The starting design is a nanobody directed at a homeobox domain-containing protein from Helobdella robusta.

Target sequence: RKKKTRTVFSRNQVFQLESIFDLKRYLSSSERAGLATTLRLTETQVKIWFQNRRNKWKRQIASELENTN

Starting nanobody: QVQLVESGGGSVQPGGSLRLSCVVSGYTISGGNFGWFRQVPGKGLEWVSGILSRRGRTYYADSVKGRFTISQDNAKNTVYLQMNSLKPEDTAMYYCAAPKEIITDFNNPWYWGKGTQVTVSS

Computed backbone of the complex, before any changes:
Amino acid sequence: RKKKTRTVFSRNQVFQLESIFDLKRYLSSSERAGLATTLRLTETQVKIWFQNRRNKWKRQIASELENTN
Amino acid sequence: QVQLVESGGGSVQPGGSLRLSCVVSGYTISGGNFGWFRQVPGKGLEWVSGILSRRGRTYYADSVKGRFTISQDNAKNTVYLQMNSLKPEDTAMYYCAAPKEIITDFNNPWYWGKGTQVTVSS
């Protein structure tokens, strides 16, 4: 019964996730649950989105530091 | 405190245009993020458009894409929604929203304005 499902986030969901991420890089468990309810996502989907987005953000910072010289 | 004040709503005939404004105060933003949402009485809230100012990205619901344009004027701390080719189904109360820096209501991560009514009818 193992089914690998990729989450396809809607434009609405991406907009809202990115909007919150710009103000807060880490969410508490409670904040994550609330945002998941608002976006009609599971808490796990929001958790993974934020993990992946933080990794992207860290790579962007590293790239910017290399370019300042 | 954060305040969002919408204006520019009104009554127009189908095919008409309106420009909504959302003046933001109490929110220290350089390249802030904003959304427009709408609600028809008795129905749920529908996302319409969003702007991620820092990244220069705009987003639109399929139902309004090509007809509506979100923009902002940083000098006036104002977000706009230009609505062209209006249809009767665009009739709704329109709200602008900005994300909260501190989420205390976990089912509502946004600051909201009071709304401005748009009515499209012949």

Residues are numbered sequentially along each chain, not by an antibody scheme. All structures and outcomes here are computed, so any change in binding is a prediction, not a measurement.

The nanobody sits mainly against the target helix running from R11 to L23. Binder W47, L52, Y59 and W110 surround target F15, while binder N33 hydrogen bonds to target D22 and binder R55 forms a salt bridge with it. CDR3 reaches a second helix, where binder F106 and N107 hydrogen bond to target L35 and T38. Substitutions below are always in the binder.

## Step 1

Y27->I + L52->W + N107->T greatly impairs predicted binding, leaving no reliable pose. In CDR2, L52 lies against target F15, E18 and S19, where tryptophan may be too bulky, though the other substitutions could contribute.

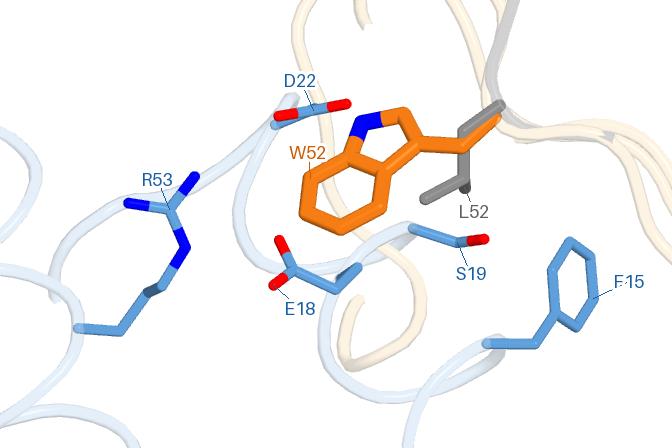
L52->W overlaid on the parent pose near target F15, E18 and S19, with the old side chain gray, the new one orange and target residues blue. The close-ups each come from a single predicted structure, whose polar contacts are dashed; the text goes by what most predictions agree on, which may be fewer bonds.

## Step 2

With G50->T + I51->L + R55->Y, the modelled interface deteriorates sharply and no placement is convincing. CDR2 residues G50 and I51 only graze target F15, whereas R55 pairs with target D22, a salt bridge tyrosine cannot make.

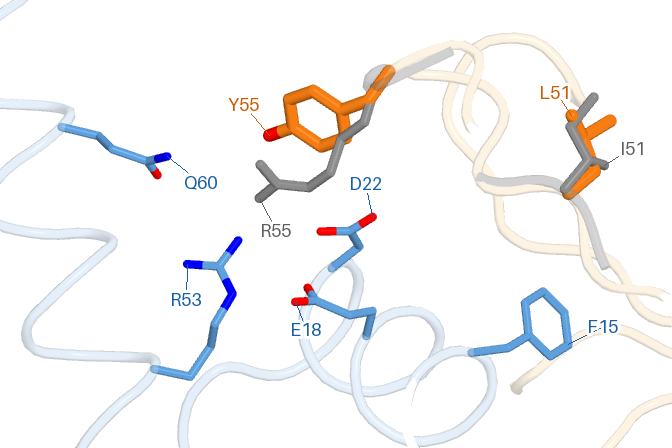
R55->Y and I51->L overlaid on the parent pose, with target F15, E18 and D22.

## Step 3

R57->K + I102->G + N107->S is predicted to improve binding, and this becomes the parent sequence. Serine keeps the backbone hydrogen bond to target T38, and positions 57 and 102 make no lasting contact before or after. The gain may be indirect: binder D62 now forms a salt bridge with target R11, and binder F106 trades target S30 for the more hydrophobic I20 and L27.

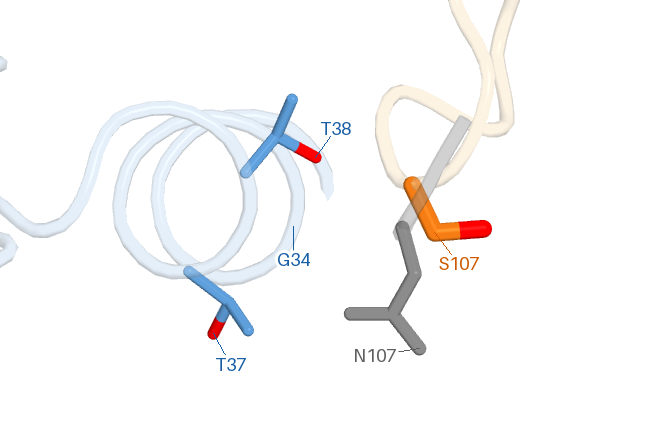
N107->S beside target G34, T37 and T38.

## Step 4

F34->L + G35->M + G50->F makes the modelled interface much worse, with no dependable pose. All these positions lie at the fringe of target F15. Large side chains in place of the glycines plausibly crowd it.

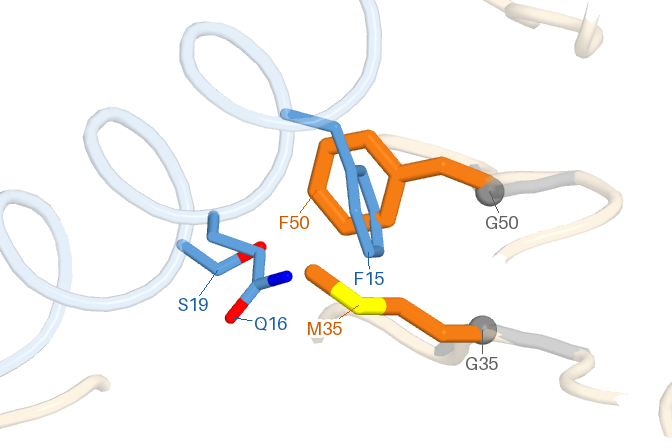
G35->M and G50->F overlaid on the parent pose, with target F15, Q16 and S19.

## Step 5

Predicted binding falls steeply with F34->V + L52->D + F106->L, and the complex no longer settles into a credible arrangement. Aspartate would put a negative charge beside target F15 and E18. Leucine offers less surface than the F106 ring, which covers target I20, L27, E31 and L35.

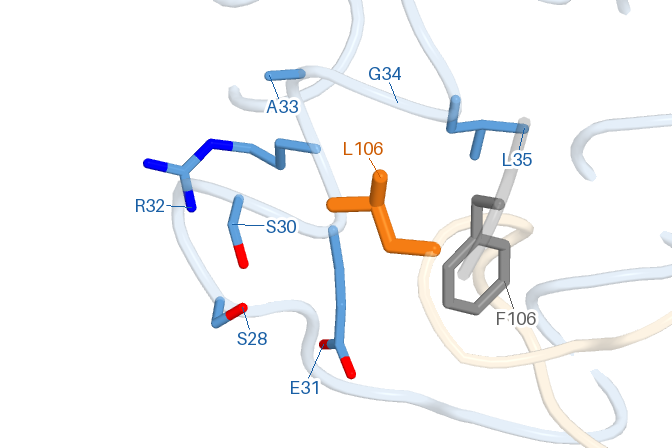
F106->L overlaid on the parent pose, near target E31, G34 and L35.

## Step 6

Y59->N + S107->A + P109->Y severely degrades the modelled interface, leaving the pose uncertain. Asparagine removes the CDR2 ring that rests on target V14 and F15. Binder S107 and P109 both meet target T38, where a tyrosine may not fit.

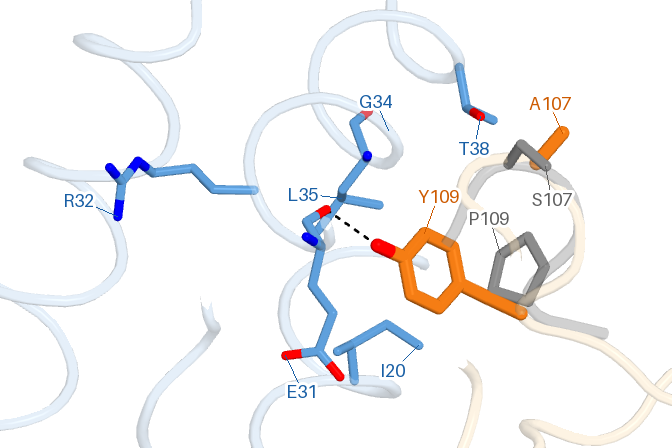
P109->Y and S107->A with target I20, L35 and T38.

## Step 7

The modelled interface improves with F34->L + P99->L + G102->R, which gives the new parent sequence. In CDR3, P99 touches only target L23, while leucine spans S19, I20 and L23. Fuller coverage of this largely nonpolar patch is the likeliest cause, since L34 remains peripheral and R102 makes no stable contact, but it is not tested alone. Binder N33 and F106 also gain hydrogen bonds to the backbones of target S19 and L35, respectively.

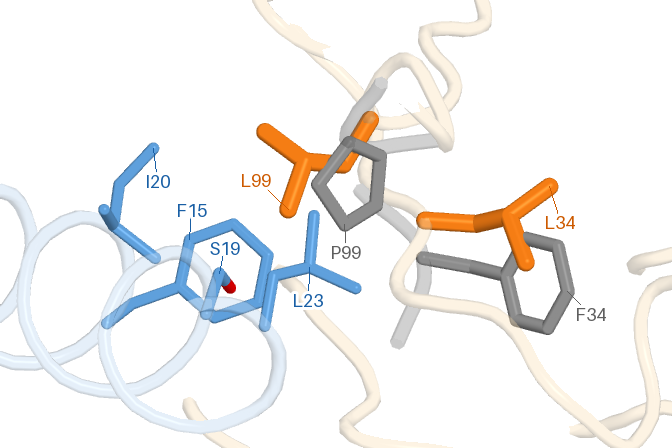
P99->L and F34->L with target F15, S19, I20 and L23.

## Step 8

G50->R + L52->F + L99->I is predicted to impair binding heavily, and no trustworthy pose emerges. Arginine and phenylalanine both add bulk near target F15. Isoleucine branches closer to the backbone than leucine and may fit target I20 and L23 less well.

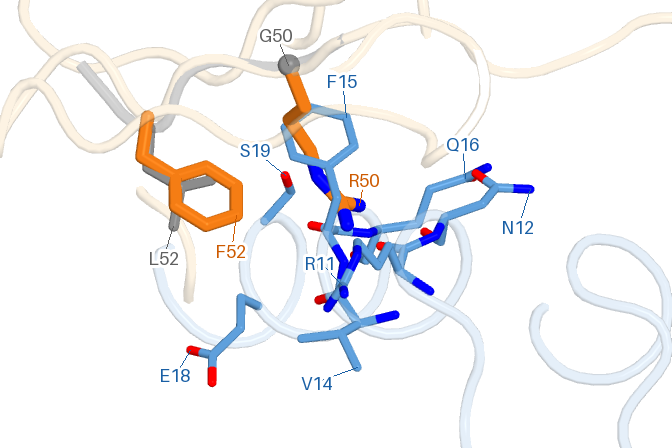
L52->F and G50->R overlaid on the parent pose, with target F15, E18 and S19.

## Step 9

Under L52->Y + L99->D + P109->V, the modelled interface deteriorates badly and lacks a clear pose. Aspartate would bring charge to the nonpolar target I20 and L23, tyrosine enlarges the residue beside target F15, and valine replaces a rigid proline resting on I20.

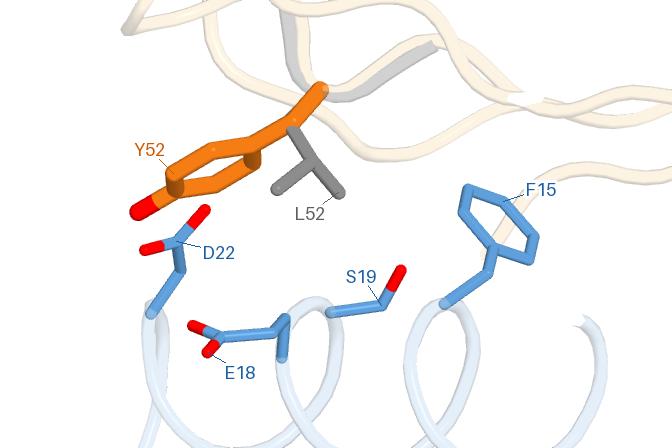
L52->Y overlaid on the parent pose, with target F15, E18, S19 and D22.

## Step 10

L34->F + L52->I + F106->L impairs predicted binding. I52 leaves target F15 and S19 for the acidic E18 and D22, poorer partners for a hydrocarbon. L106 still touches target E31 and L35 but loses L27, G34 and the backbone hydrogen bond to L35, suggesting leucine underfills this site.

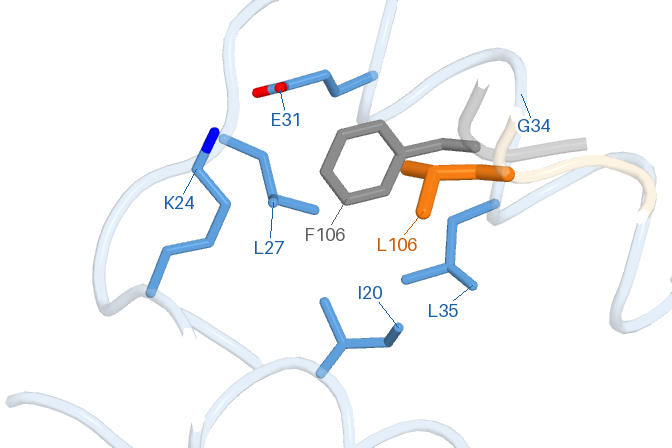
F106->L among target L27, E31, G34 and L35.

## Step 11

L52->M + R55->H + Y59->F leaves predicted binding essentially unchanged, so the parent sequence stays. M52 also shifts from target F15 and S19 to E18 and D22. H55 replaces arginine's salt bridges to those acids with a hydrogen bond to D22, but binder R54 now pairs with D22, perhaps compensating. F59 keeps the contact with target F15, so the tyrosine hydroxyl seems dispensable.

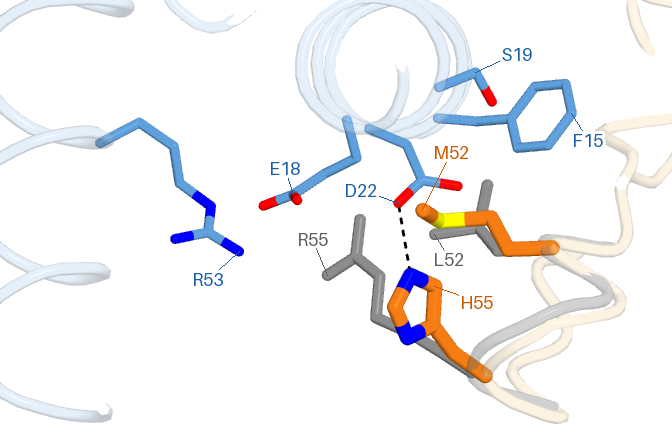
L52->M and R55->H with target F15, E18, D22 and R53.

## Step 12

The modelled interface deteriorates with L34->I + E101->P + I103->L. Positions 34 and 101 remain marginal, and L103 adds target I20 to its contact with L23. However, binder P109 loses target I20, and binder F106 loses its backbone hydrogen bond to target L35. The new proline may be distorting CDR3.

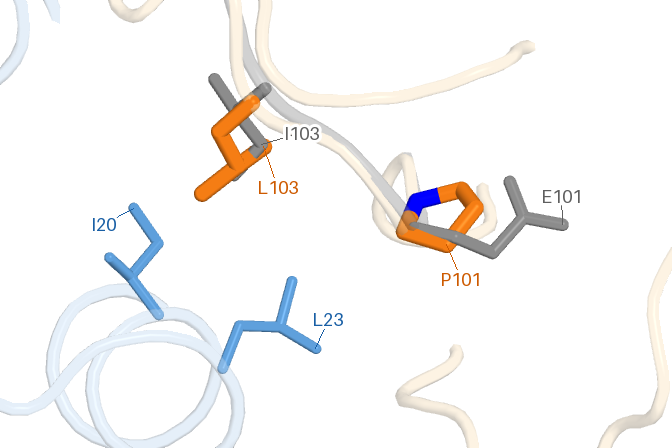
I103->L and E101->P beside target I20 and L23.

## Step 13

N33->D + I51->V + S107->E brings a large predicted loss of binding, with no well-defined pose. In CDR1, N33 hydrogen bonds to target D22 and the S19 backbone. Aspartate lacks the amide donor and would likely repel D22, while glutamate at 107 adds length and charge beside target G34.

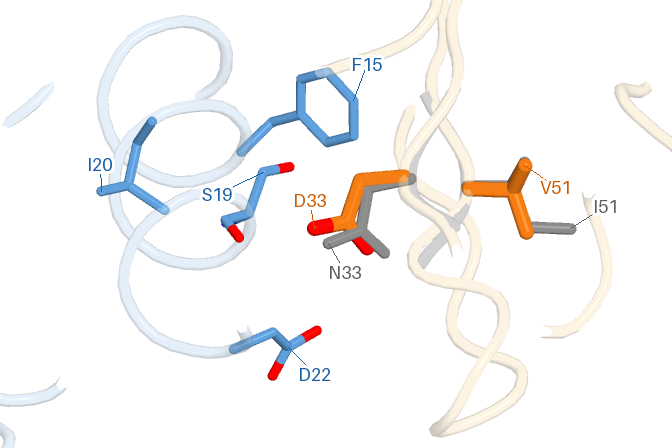
N33->D and I51->V overlaid on the parent pose, with target F15, S19 and D22.

## Step 14

G50->L + I51->N + F106->D damages the modelled interface greatly, and the binder finds no convincing position. Aspartate removes the ring from target L27 and L35 and puts a like charge near target E31. Leucine at 50 may also crowd target F15.

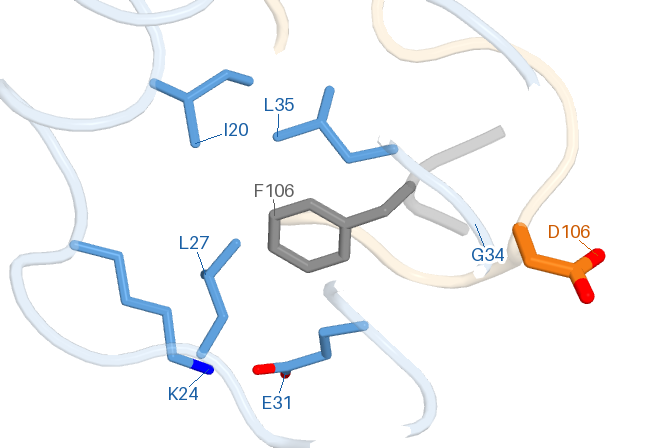
F106->D overlaid on the parent pose, with target L27, E31, G34 and L35.

## Step 15

For G50->I + I51->T + S107->N, predicted binding is far weaker and the pose unresolved. Asparagine at 107 already bonds to target T38 in the starting design, so suspicion falls on the CDR2 pair near target F15. Every variant replacing G50 loses its pose, which suggests little room there.

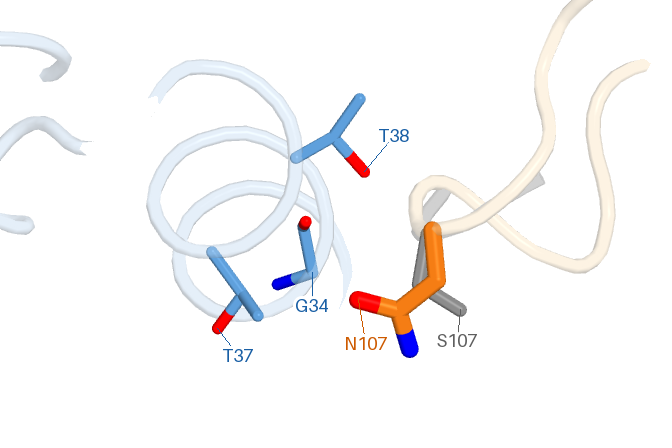
S107->N overlaid on the parent pose, with target G34, T37 and T38.

## Step 16

K100->R + E101->Y + F106->R is predicted to impair binding severely. Positions 100 and 101 still only brush target L23. R106 keeps none of phenylalanine's contacts, and neighbouring S107 lets go of target G34 and T38. A flexible, charged side chain apparently cannot anchor CDR3 to this helix.

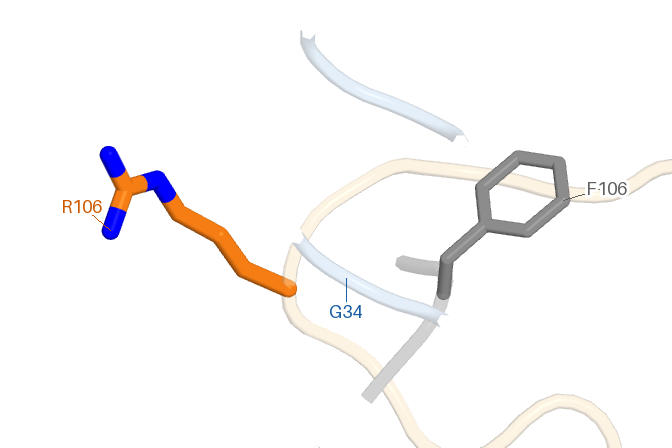
F106->R near target G34, with the old binder overlaid on the new pose.

## Step 17

The modelled interface holds about level with R102->I + S107->G + P109->L, and the parent sequence is retained. Position 102 stays clear of the target, and L109 rests on target I20 as proline does. G107 gives up the hydrogen bond to target T38, and binder F106 the one to target L35. The contacts do not explain why this costs so little.

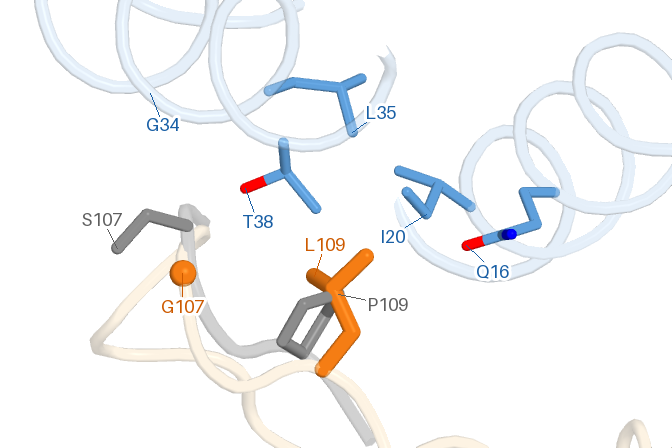
P109->L and S107->G with target I20, G34 and T38.

## The resulting design

The best design is the step 7 sequence, carrying F34->L + R57->K + P99->L + I102->R + N107->S relative to the start. Its predicted binding is far better than the starting design's, with moderate confidence in the modelled interface.

Final sequence: QVQLVESGGGSVQPGGSLRLSCVVSGYTISGGNLGWFRQVPGKGLEWVSGILSRRGKTYYADSVKGRFTISQDNAKNTVYLQMNSLKPEDTAMYYCAALKERITDFSNPWYWGKGTQVTVSS

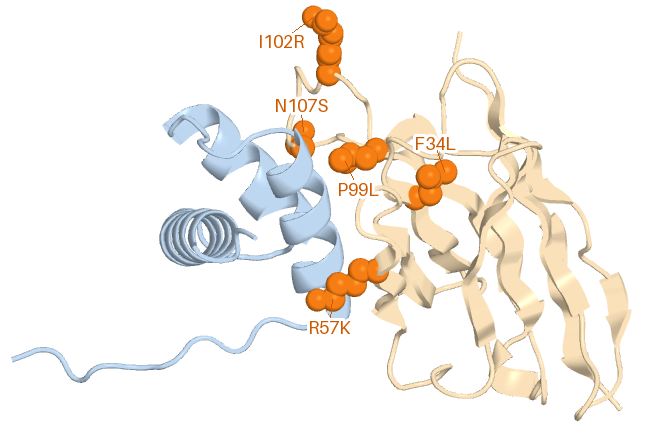
The whole final complex, with the target pale blue, the binder pale orange and side chains that differ from the start as orange spheres.

## What the target favors

The predictions favor nonpolar coverage of two target areas. Around target F15, that means binder W47, W110, an aromatic ring at 59 and a mid-sized chain such as leucine or methionine at 52. Across target I20, L23, L27 and L35, it means leucine at 99, proline or leucine at 109 and, most clearly, phenylalanine at 106, with a small residue such as serine beside it at 107.

Among polar contacts, they favor a donor at binder 33 and a basic CDR2 residue facing target D22, with binder D62 opposite target R11.

They disfavor replacing binder G50 or I51, aromatic rings at 52, acids at 33, 52 or 99, and either charge at 106. Because substitutions always come in groups, these preferences are inferred from patterns across steps.